User: The target is a DUF4926 domain-containing protein from Comamonadaceae.

Target sequence: MISTMPDWAKGVKLGDYLTVQQEFLTRGGEQGQVVLVNEEGAGIDFFCDVNGNPKGLPSIEFWEWGEIIPV

Starting nanobody, numbered sequentially rather than by an antibody scheme: DVQLVESGGGLVQAGGSLRLSCAASGFTFSIFNMYWGRQAPGKGREWVSGINSNGGDTAYASSVKGRFTISRDNAKNTLYLQMNNLKPEDTALYYCARPGPDDSGYDVTYYWGQGTQVTVSS

Predicted starting complex, target first:
């Protein structure tokens, strides 16, 4: 399936938090902060979730819009 | 242009303290998580500490937890690292870092400063 920018993603800004969908084994259910937005997805810094619980020191990764959802 | 300028390093005896500063410019400081990393002679760069955009949450490498405190002042666009009970193993060039898009806009990278030297003598 082509990963297209859903309507909810059009309001995403740098600094917002997003969640990786549970189905993805590497990061399923993890939350991170948006540091890049483009047509295909978001660059996400997994330092903290929305509740402020650190998951460890930083890892930034790119995830496509179809793979992530609002917090 | 994104600029990160570290300062506050120096020579200190083991058990001593230093406070590092990182002056940020060229971007909206308050919206980014910020990090400290360090590089000891002959070793790769390692993460030391991080702080979220509003300053409410922090993280530390296990080797510095309890001794180092990260903080930020969003009104002054400045990141800090308070280093207490310094050990010779803390000797390194210390860098602040900001995540963000690379030049292409399609990948992520870190923007690093030039670093400030911390030397801890035994």
């Amino acid at each position: 399936m082509i990963s297209t920018m859903p309507d909810w993603a059009k309001g995403v800004k740098l600094g917002d938090y997003l969640t990786v969908q549970q189905e993805f084994l590497t990061r399923g259910g993890e939350q991170g902060q948006v540091v890049l937005v483009n047509e295909e997805g978001a660059g996400i810094d997994f330092f903290c979730d929305v509740n402020g619980n650190p998951k460890g020191l930083p890892s930034i990764e790119f995830w496509e819009w179809g793979e992530i959802i609002p917090v | 242009d994104v600029q990160l300028v570290e300062s506050g390093g120096g020579l200190v005896q083991a058990g001593g303290s230093l406070r590092l500063s990182c002056a940020a410019s060229g971007f909206t400081f308050s919206i980014f998580n910020m990090y400290w990393g360090r590089q000891a002679p002959g070793k790769g760069r390692e993460w030391v500490s991080g702080i979220n955009s509003n300053g409410g949450d922090t993280a530390y490498a296990s080797s510095v937890k309890g001794r180092f405190t990260i903080s930020r002042d969003n009104a002054k666009n400045t990141l800090y690292l308070q280093m207490n009970n310094l050990k010779p193993e803390d000797t390194a060039l210390y860098y602040c870092a900001r995540p963000g898009p690379d030049d292409s806009g399609y990948d992520v990278t870190y923007y690093w400063g030039q670093g400030t030297q911390v030397t801890v003598s035994s």

Model: All structures and changes in binding described here are computed predictions, with no measurement to confirm them.

User: What does G50A do?

Model: Gly50, in the binder's CDR2, lightly brushes target Phe47 and Leu57. The mutant is a poorer predicted binder, so the starting design remains the parent sequence. It cannot be placed reliably on the target, leaving its contacts unknown. There may be too little room for an added methyl group.

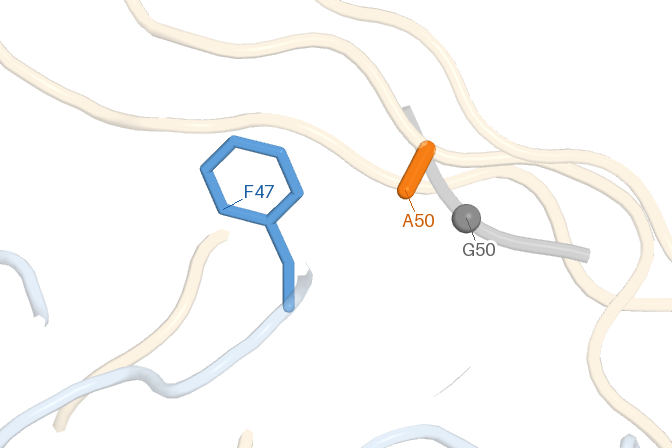
G50A beside target Phe47, with the old side chain in gray, the new one in orange and target residues in blue. In every panel, a dashed line is a polar contact in that particular model; only those that persist from model to model count as bonds in the text.

User: What about N33F?

Model: Asn33 in CDR1 makes a backbone hydrogen bond to target Gln33 and also hydrogen-bonds to target Asp45. Phenylalanine gives a better predicted binder, and N33F joins the parent sequence. The ring rests against target Tyr17, Gln33, Asp45 and Phe47, while binder Val108 gains contact with target Glu61. Covering this partly aromatic patch probably outweighs the lost hydrogen bonds.

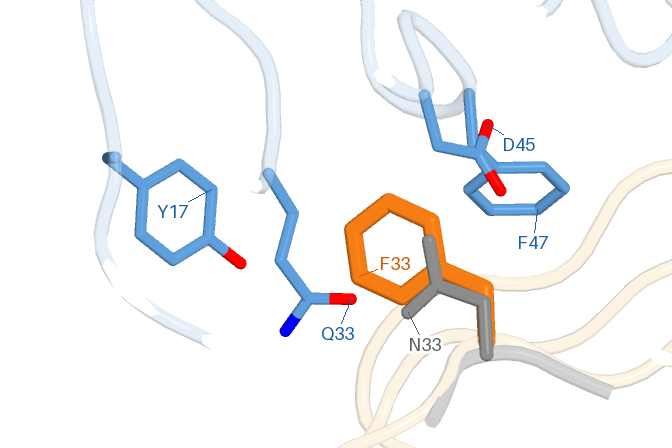
N33F with target Tyr17, Gln33, Asp45 and Phe47.

User: How does P101A fare?

Model: Pro101 in CDR3 lies against target Leu36. This mutant is a poorer predicted binder than the parent sequence and is set aside. Alanine still reaches that leucine, but binder Val108 no longer does. Proline's rigid ring may hold the loop so that both residues meet it.

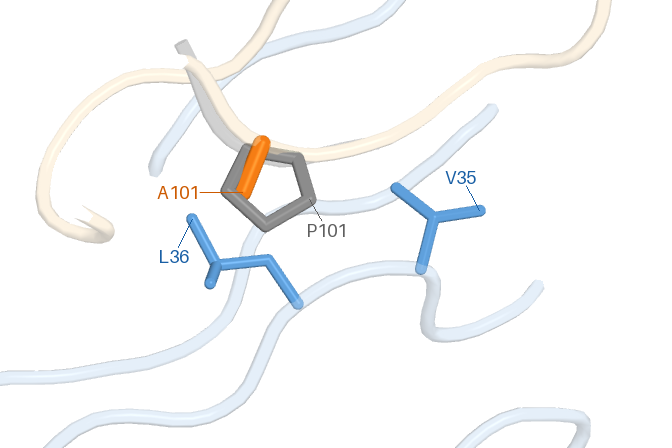
P101A near target Val35 and Leu36.

User: And Y106Q?

Model: Tyr106 in CDR3 grazes target Asn38, Glu40 and Phe62. With glutamine, the nanobody is a poorer predicted binder, so tyrosine stays. The new side chain makes only faint contact with target Leu36 and Asn38. The broad ring may cover this surface better, though such light contacts explain little.

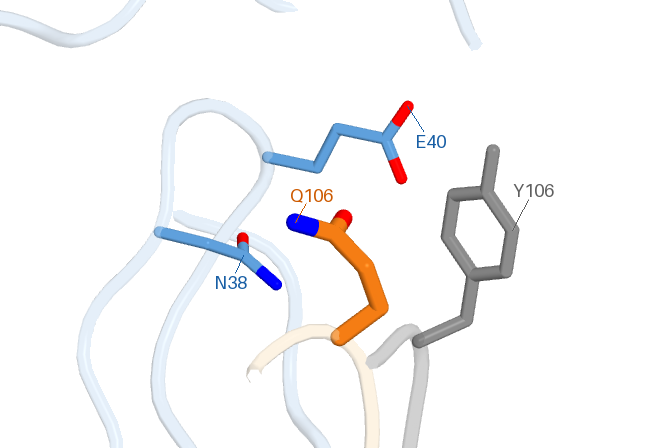
Y106Q beside target Asn38 and Glu40.

User: What happens with A59S?

Model: Ala59 in CDR2 sits against target Phe47. The mutation yields a poorer predicted binder and is dropped. Serine keeps that contact and adds target Gly56, so touching more residues is not necessarily a gain. Its hydroxyl may shed water beside the hydrophobic ring without finding a hydrogen-bond partner.

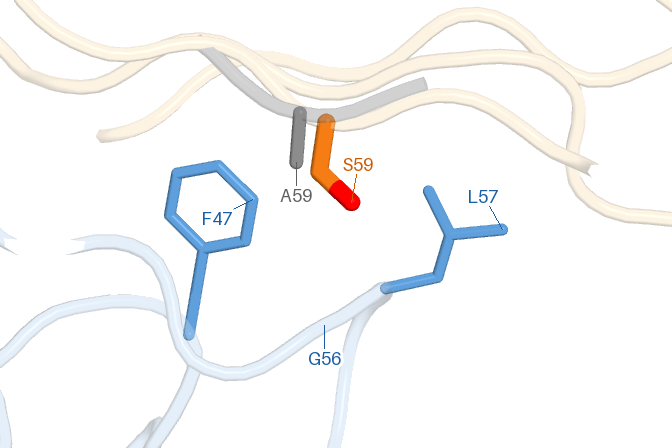
A59S with target Phe47, Gly56 and Leu57.

User: What is the effect of T109W?

Model: Thr109 in CDR3 only just reaches target Ile60. Tryptophan makes a much poorer predicted binder, and the parent sequence is unchanged. No dependable bound arrangement emerges. One possibility is that the bulky ring disturbs the loop carrying binder Val108 and Tyr110, which both meet the target.

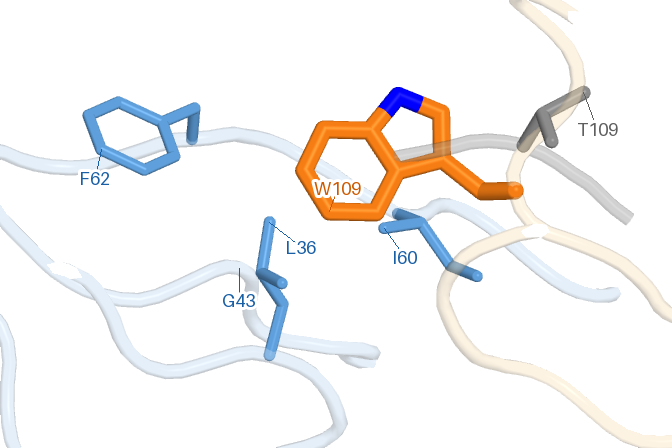
T109W with target Leu36, Gly43, Ile60 and Phe62.

User: How about V108K?

Model: Val108 in CDR3 nestles among target Leu36, Gly43, Ile60 and Glu61. The lysine mutant is a far poorer predicted binder and is not kept. Its position on the target is uncertain. A long, charged side chain probably fits badly in this largely nonpolar spot, despite the nearby glutamate.

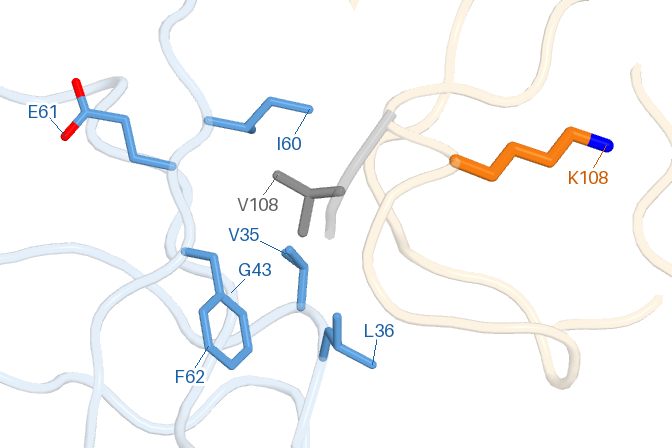
V108K laid onto the parent sequence's pose, with target Val35, Leu36, Gly43, Ile60, Glu61 and Phe62.

User: And V108Y?

Model: This replaces the same valine, next to target Leu36, Gly43, Ile60 and Glu61. The result is again a much poorer predicted binder, so valine remains. There is no trustworthy model of the new contacts. Since both a charged chain and an aromatic ring fare badly, size may be the shared problem.

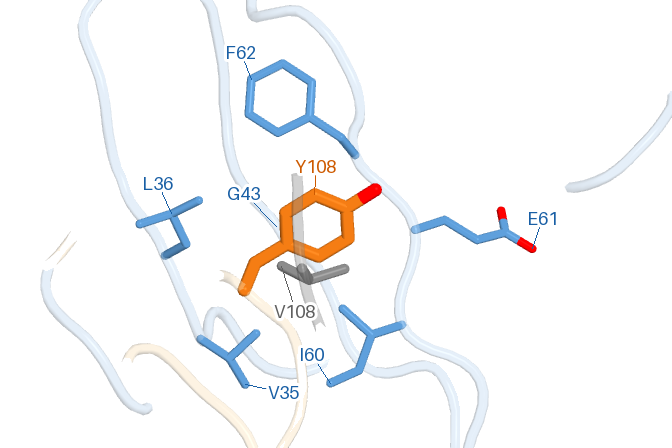
V108Y among target Val35, Leu36, Gly43, Ile60, Glu61 and Phe62.

User: What does D57G do?

Model: Asp57 in CDR2 leans on target Cys48. The mutant is a much better predicted binder, and the parent sequence now carries both N33F and D57G. Glycine itself merely skims target Phe47, Gly52 and Pro54, but contacts appear elsewhere: binder Asn52 with target Cys48, binder Pro99 with target Asp45, and binder Tyr106 with target Asn38. Removing the side chain, or freeing the backbone, may let the whole nanobody settle more closely.

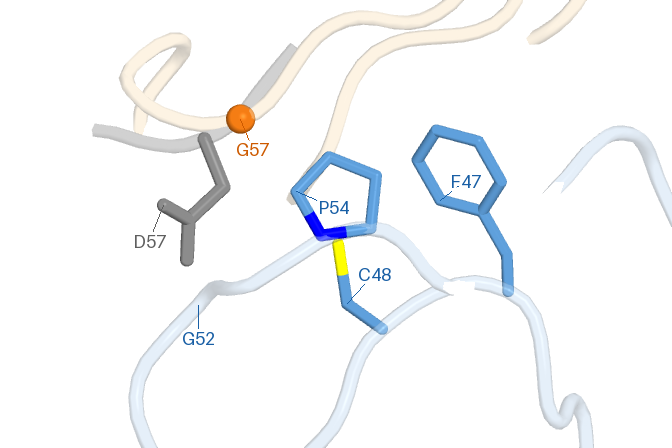
D57G with target Phe47, Cys48, Gly52 and Pro54.

User: How does V108I compare?

Model: Binder Val108 still contacts target Leu36, Gly43, Ile60 and Glu61. Isoleucine produces a far poorer predicted binder and is discarded. It keeps those partners and adds target Phe62. However, binder Phe32 shifts from target Val35 to Leu14, and binder Pro99 loses target Asp45. Even one extra carbon seems to nudge the interface out of place, consistent with the size limit suggested by lysine and tyrosine.

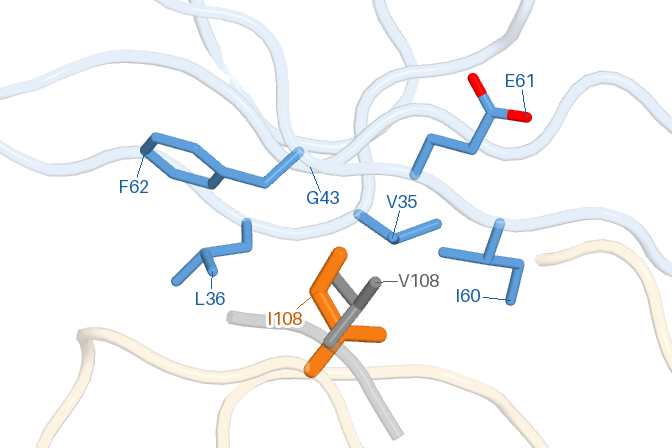
V108I among target Val35, Leu36, Gly43, Ile60, Glu61 and Phe62.

User: What about G57R?

Model: Binder Gly57 has glancing contact with target Phe47, Gly52 and Pro54. With arginine there, the design is a much poorer predicted binder, so glycine stays. Arginine only brushes target Phe47 and Gly52. Binder Phe32 leaves target Val35, binder Asn52 leaves target Cys48, and binder Ser53 loses its hydrogen bond to target Gln33. Both charges trail glycine here, suggesting a need for smallness or backbone flexibility.

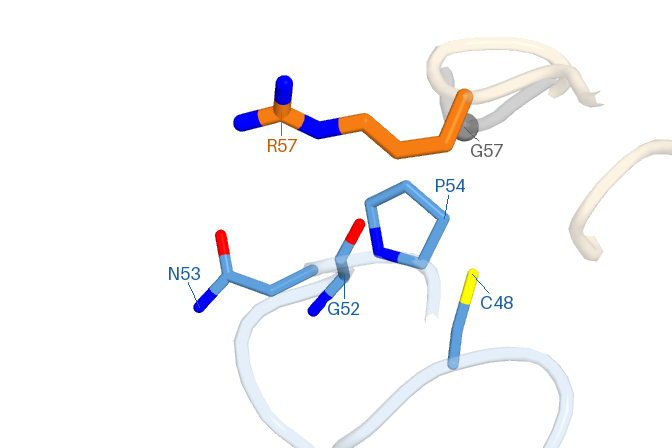
G57R near target Cys48, Gly52, Asn53 and Pro54.

User: What happens with T109I?

Model: Binder Thr109 lies just within reach of target Ile60. This mutant is a far poorer predicted binder and is not carried forward. Isoleucine has no consistent contact with the target. Next door, binder Val108 trades target Gly43 for Val35, while binder Pro99 and Tyr106 lose target Asp45 and Glu40, respectively. Isoleucine branches like threonine, so the hydroxyl or the smaller size may be what keeps CDR3 in shape.

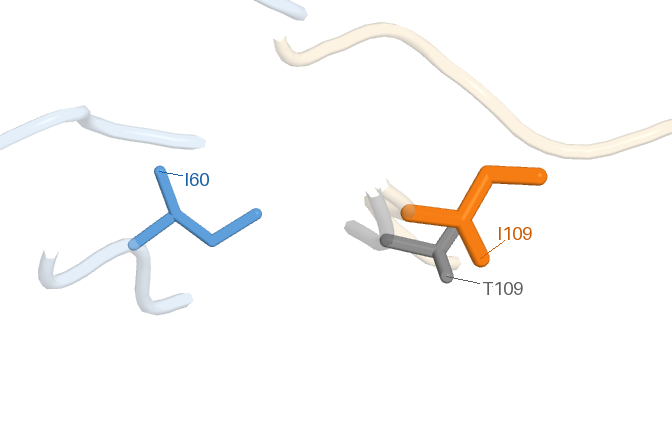
T109I beside target Ile60.

User: And T109F?

Model: The same threonine, grazing target Ile60, becomes phenylalanine. This too is a much poorer predicted binder, leaving the parent sequence as it is. The ring finds no stable target partner. Binder Asn52 swaps its contact with target Cys48 for a hydrogen bond to the backbone of target Gly52, and binder Phe32 and Ser53 lose target Val35 and Gln33, respectively. All three larger, more hydrophobic replacements fare badly, which suggests a structural role for threonine.

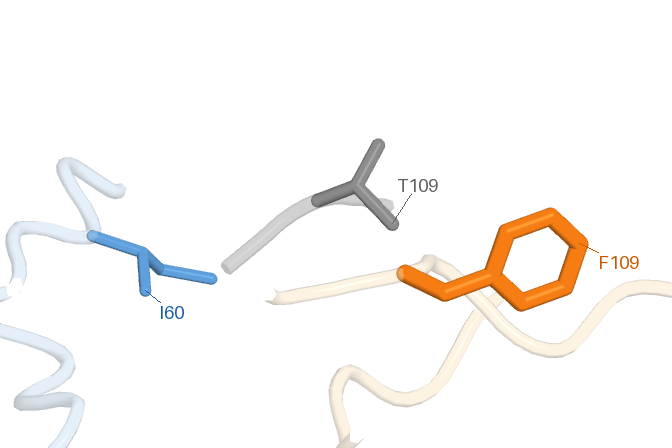
T109F beside target Ile60.

User: What does Y110M change?

Model: Tyr110 in CDR3 covers target Pro58 and Ile60. Methionine gives a poorer predicted binder, so tyrosine is retained. The new side chain reaches only Ile60. Binder Tyr106 loses its contact with target Asn38 and its hydrogen bond to target Glu39, and binder Asn52 again moves from target Cys48 to the Gly52 backbone. A flat ring probably spans the proline and isoleucine better than a flexible chain.

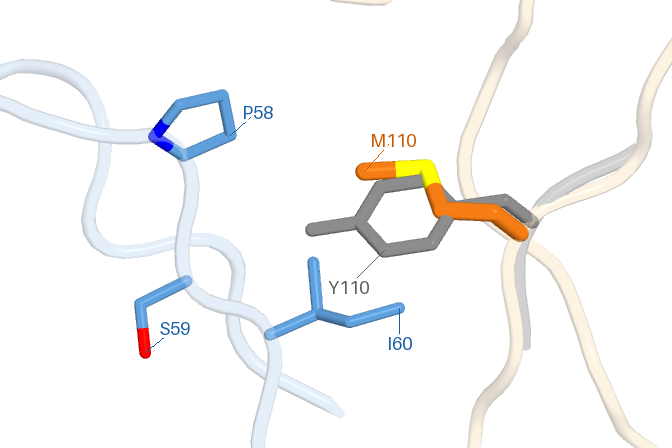
Y110M with target Pro58, Ser59 and Ile60.

User: How does F33M fare?

Model: Binder Phe33 lies across target Tyr17, Gln33, Asp45, Phe47 and Cys48. The mutation makes a much poorer predicted binder and is dropped. Methionine keeps these partners except Tyr17. Binder framework residue Trp47 loses target Leu57, and binder Asn52 exchanges target Cys48 for the Gly52 backbone. Hydrophobicity alone appears insufficient: phenylalanine engages target Tyr17, which neither asparagine nor methionine does.

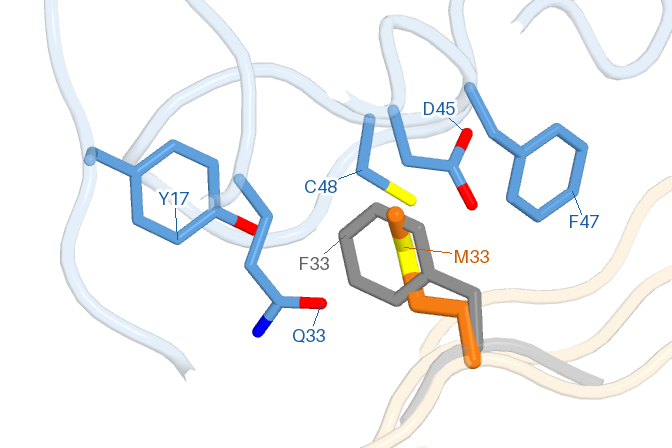
F33M with target Tyr17, Gln33, Asp45, Phe47 and Cys48.

User: What about N52M?

Model: Asn52 in CDR2 rests against target Cys48. A far poorer predicted binder results, so asparagine stays. Methionine contacts target Gly52 instead, and binder Pro99 loses target Asp45. The longer side chain may not fit where asparagine does, disturbing the approach to this target loop.

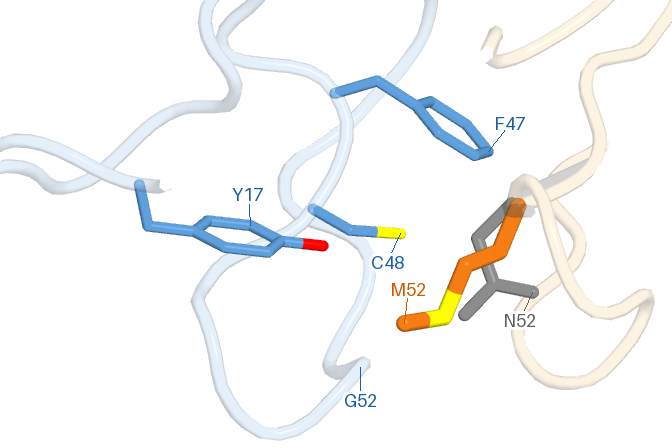
N52M with target Tyr17, Phe47, Cys48 and Gly52.

User: What is the effect of G105Y?

Model: Gly105 in CDR3 hydrogen-bonds through its backbone to target Asn38. The mutant is a much poorer predicted binder and is set aside. Tyrosine lies against target Glu40, but the backbone bond disappears, and binder Tyr106 loses its hold on target Asn38 and Glu39. Binder Ile31 gains contact with target Leu14, and binder Asn52 bonds to the backbone of target Gly52, apparently without compensating. Glycine probably permits a loop shape that positions both its own backbone and the neighboring ring.

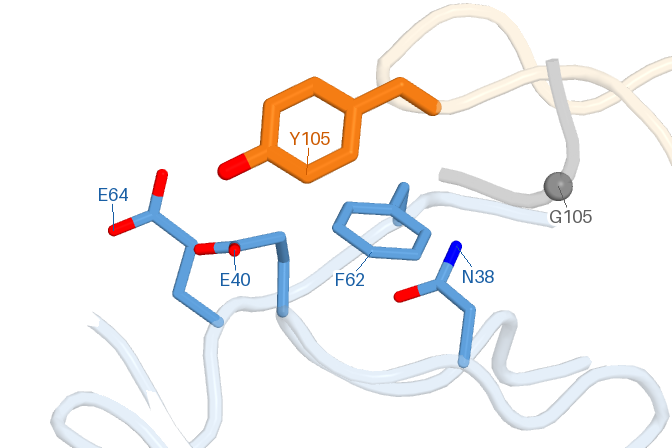
G105Y, with the old binder laid onto the new pose, near target Asn38, Glu40, Phe62 and Glu64.

User: Which design is best overall?

Model: The one carrying N33F and D57G. It is a much better predicted binder than the starting nanobody, and its interface is modelled with confidence.

Final sequence: DVQLVESGGGLVQAGGSLRLSCAASGFTFSIFFMYWGRQAPGKGREWVSGINSNGGGTAYASSVKGRFTISRDNAKNTLYLQMNNLKPEDTALYYCARPGPDDSGYDVTYYWGQGTQVTVSS

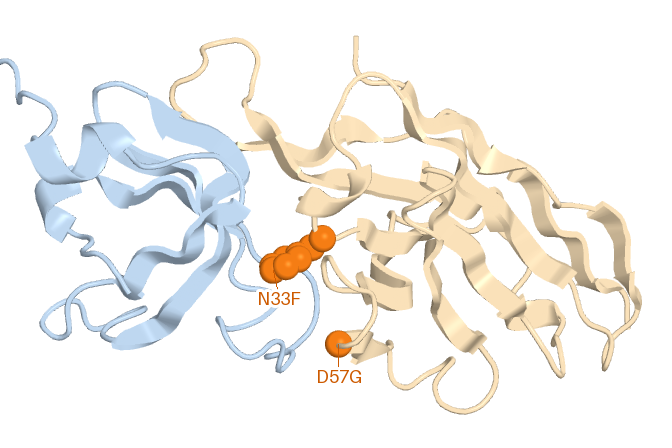
The whole final complex, with the target in pale blue, the binder in pale orange and the changes N33F and D57G marked by orange spheres.

User: What does this target want from a binder?

Model: The predictions favor phenylalanine at binder position 33, covering the patch around target Tyr17 and Phe47, and glycine at 57, facing the target loop that holds Gly52 and Pro54. Nearby, they favor the compact binder residues Gly50, Asn52 and Ala59. Binder Tyr35 and Ser53 supply hydrogen bonds to target Asp45 and Gln33, respectively, and binder Trp47 covers target Leu57 and Pro58, though no mutant tests these positions.

In CDR3, the predictions favor closely fitted side chains over target Leu36, Pro58 and Ile60: a rigid Pro101, a small hydrophobic Val108 and an aromatic Tyr110. Binder Gly105 and Tyr106 suit the polar stretch from target Asn38 to Glu40, and binder Thr109 is preferred despite making little direct contact.

They argue against added bulk at binder positions 50, 52, 57, 105, 108 and 109, a hydroxyl at 59, and flexible chains in place of the rings at 33, 106 and 110.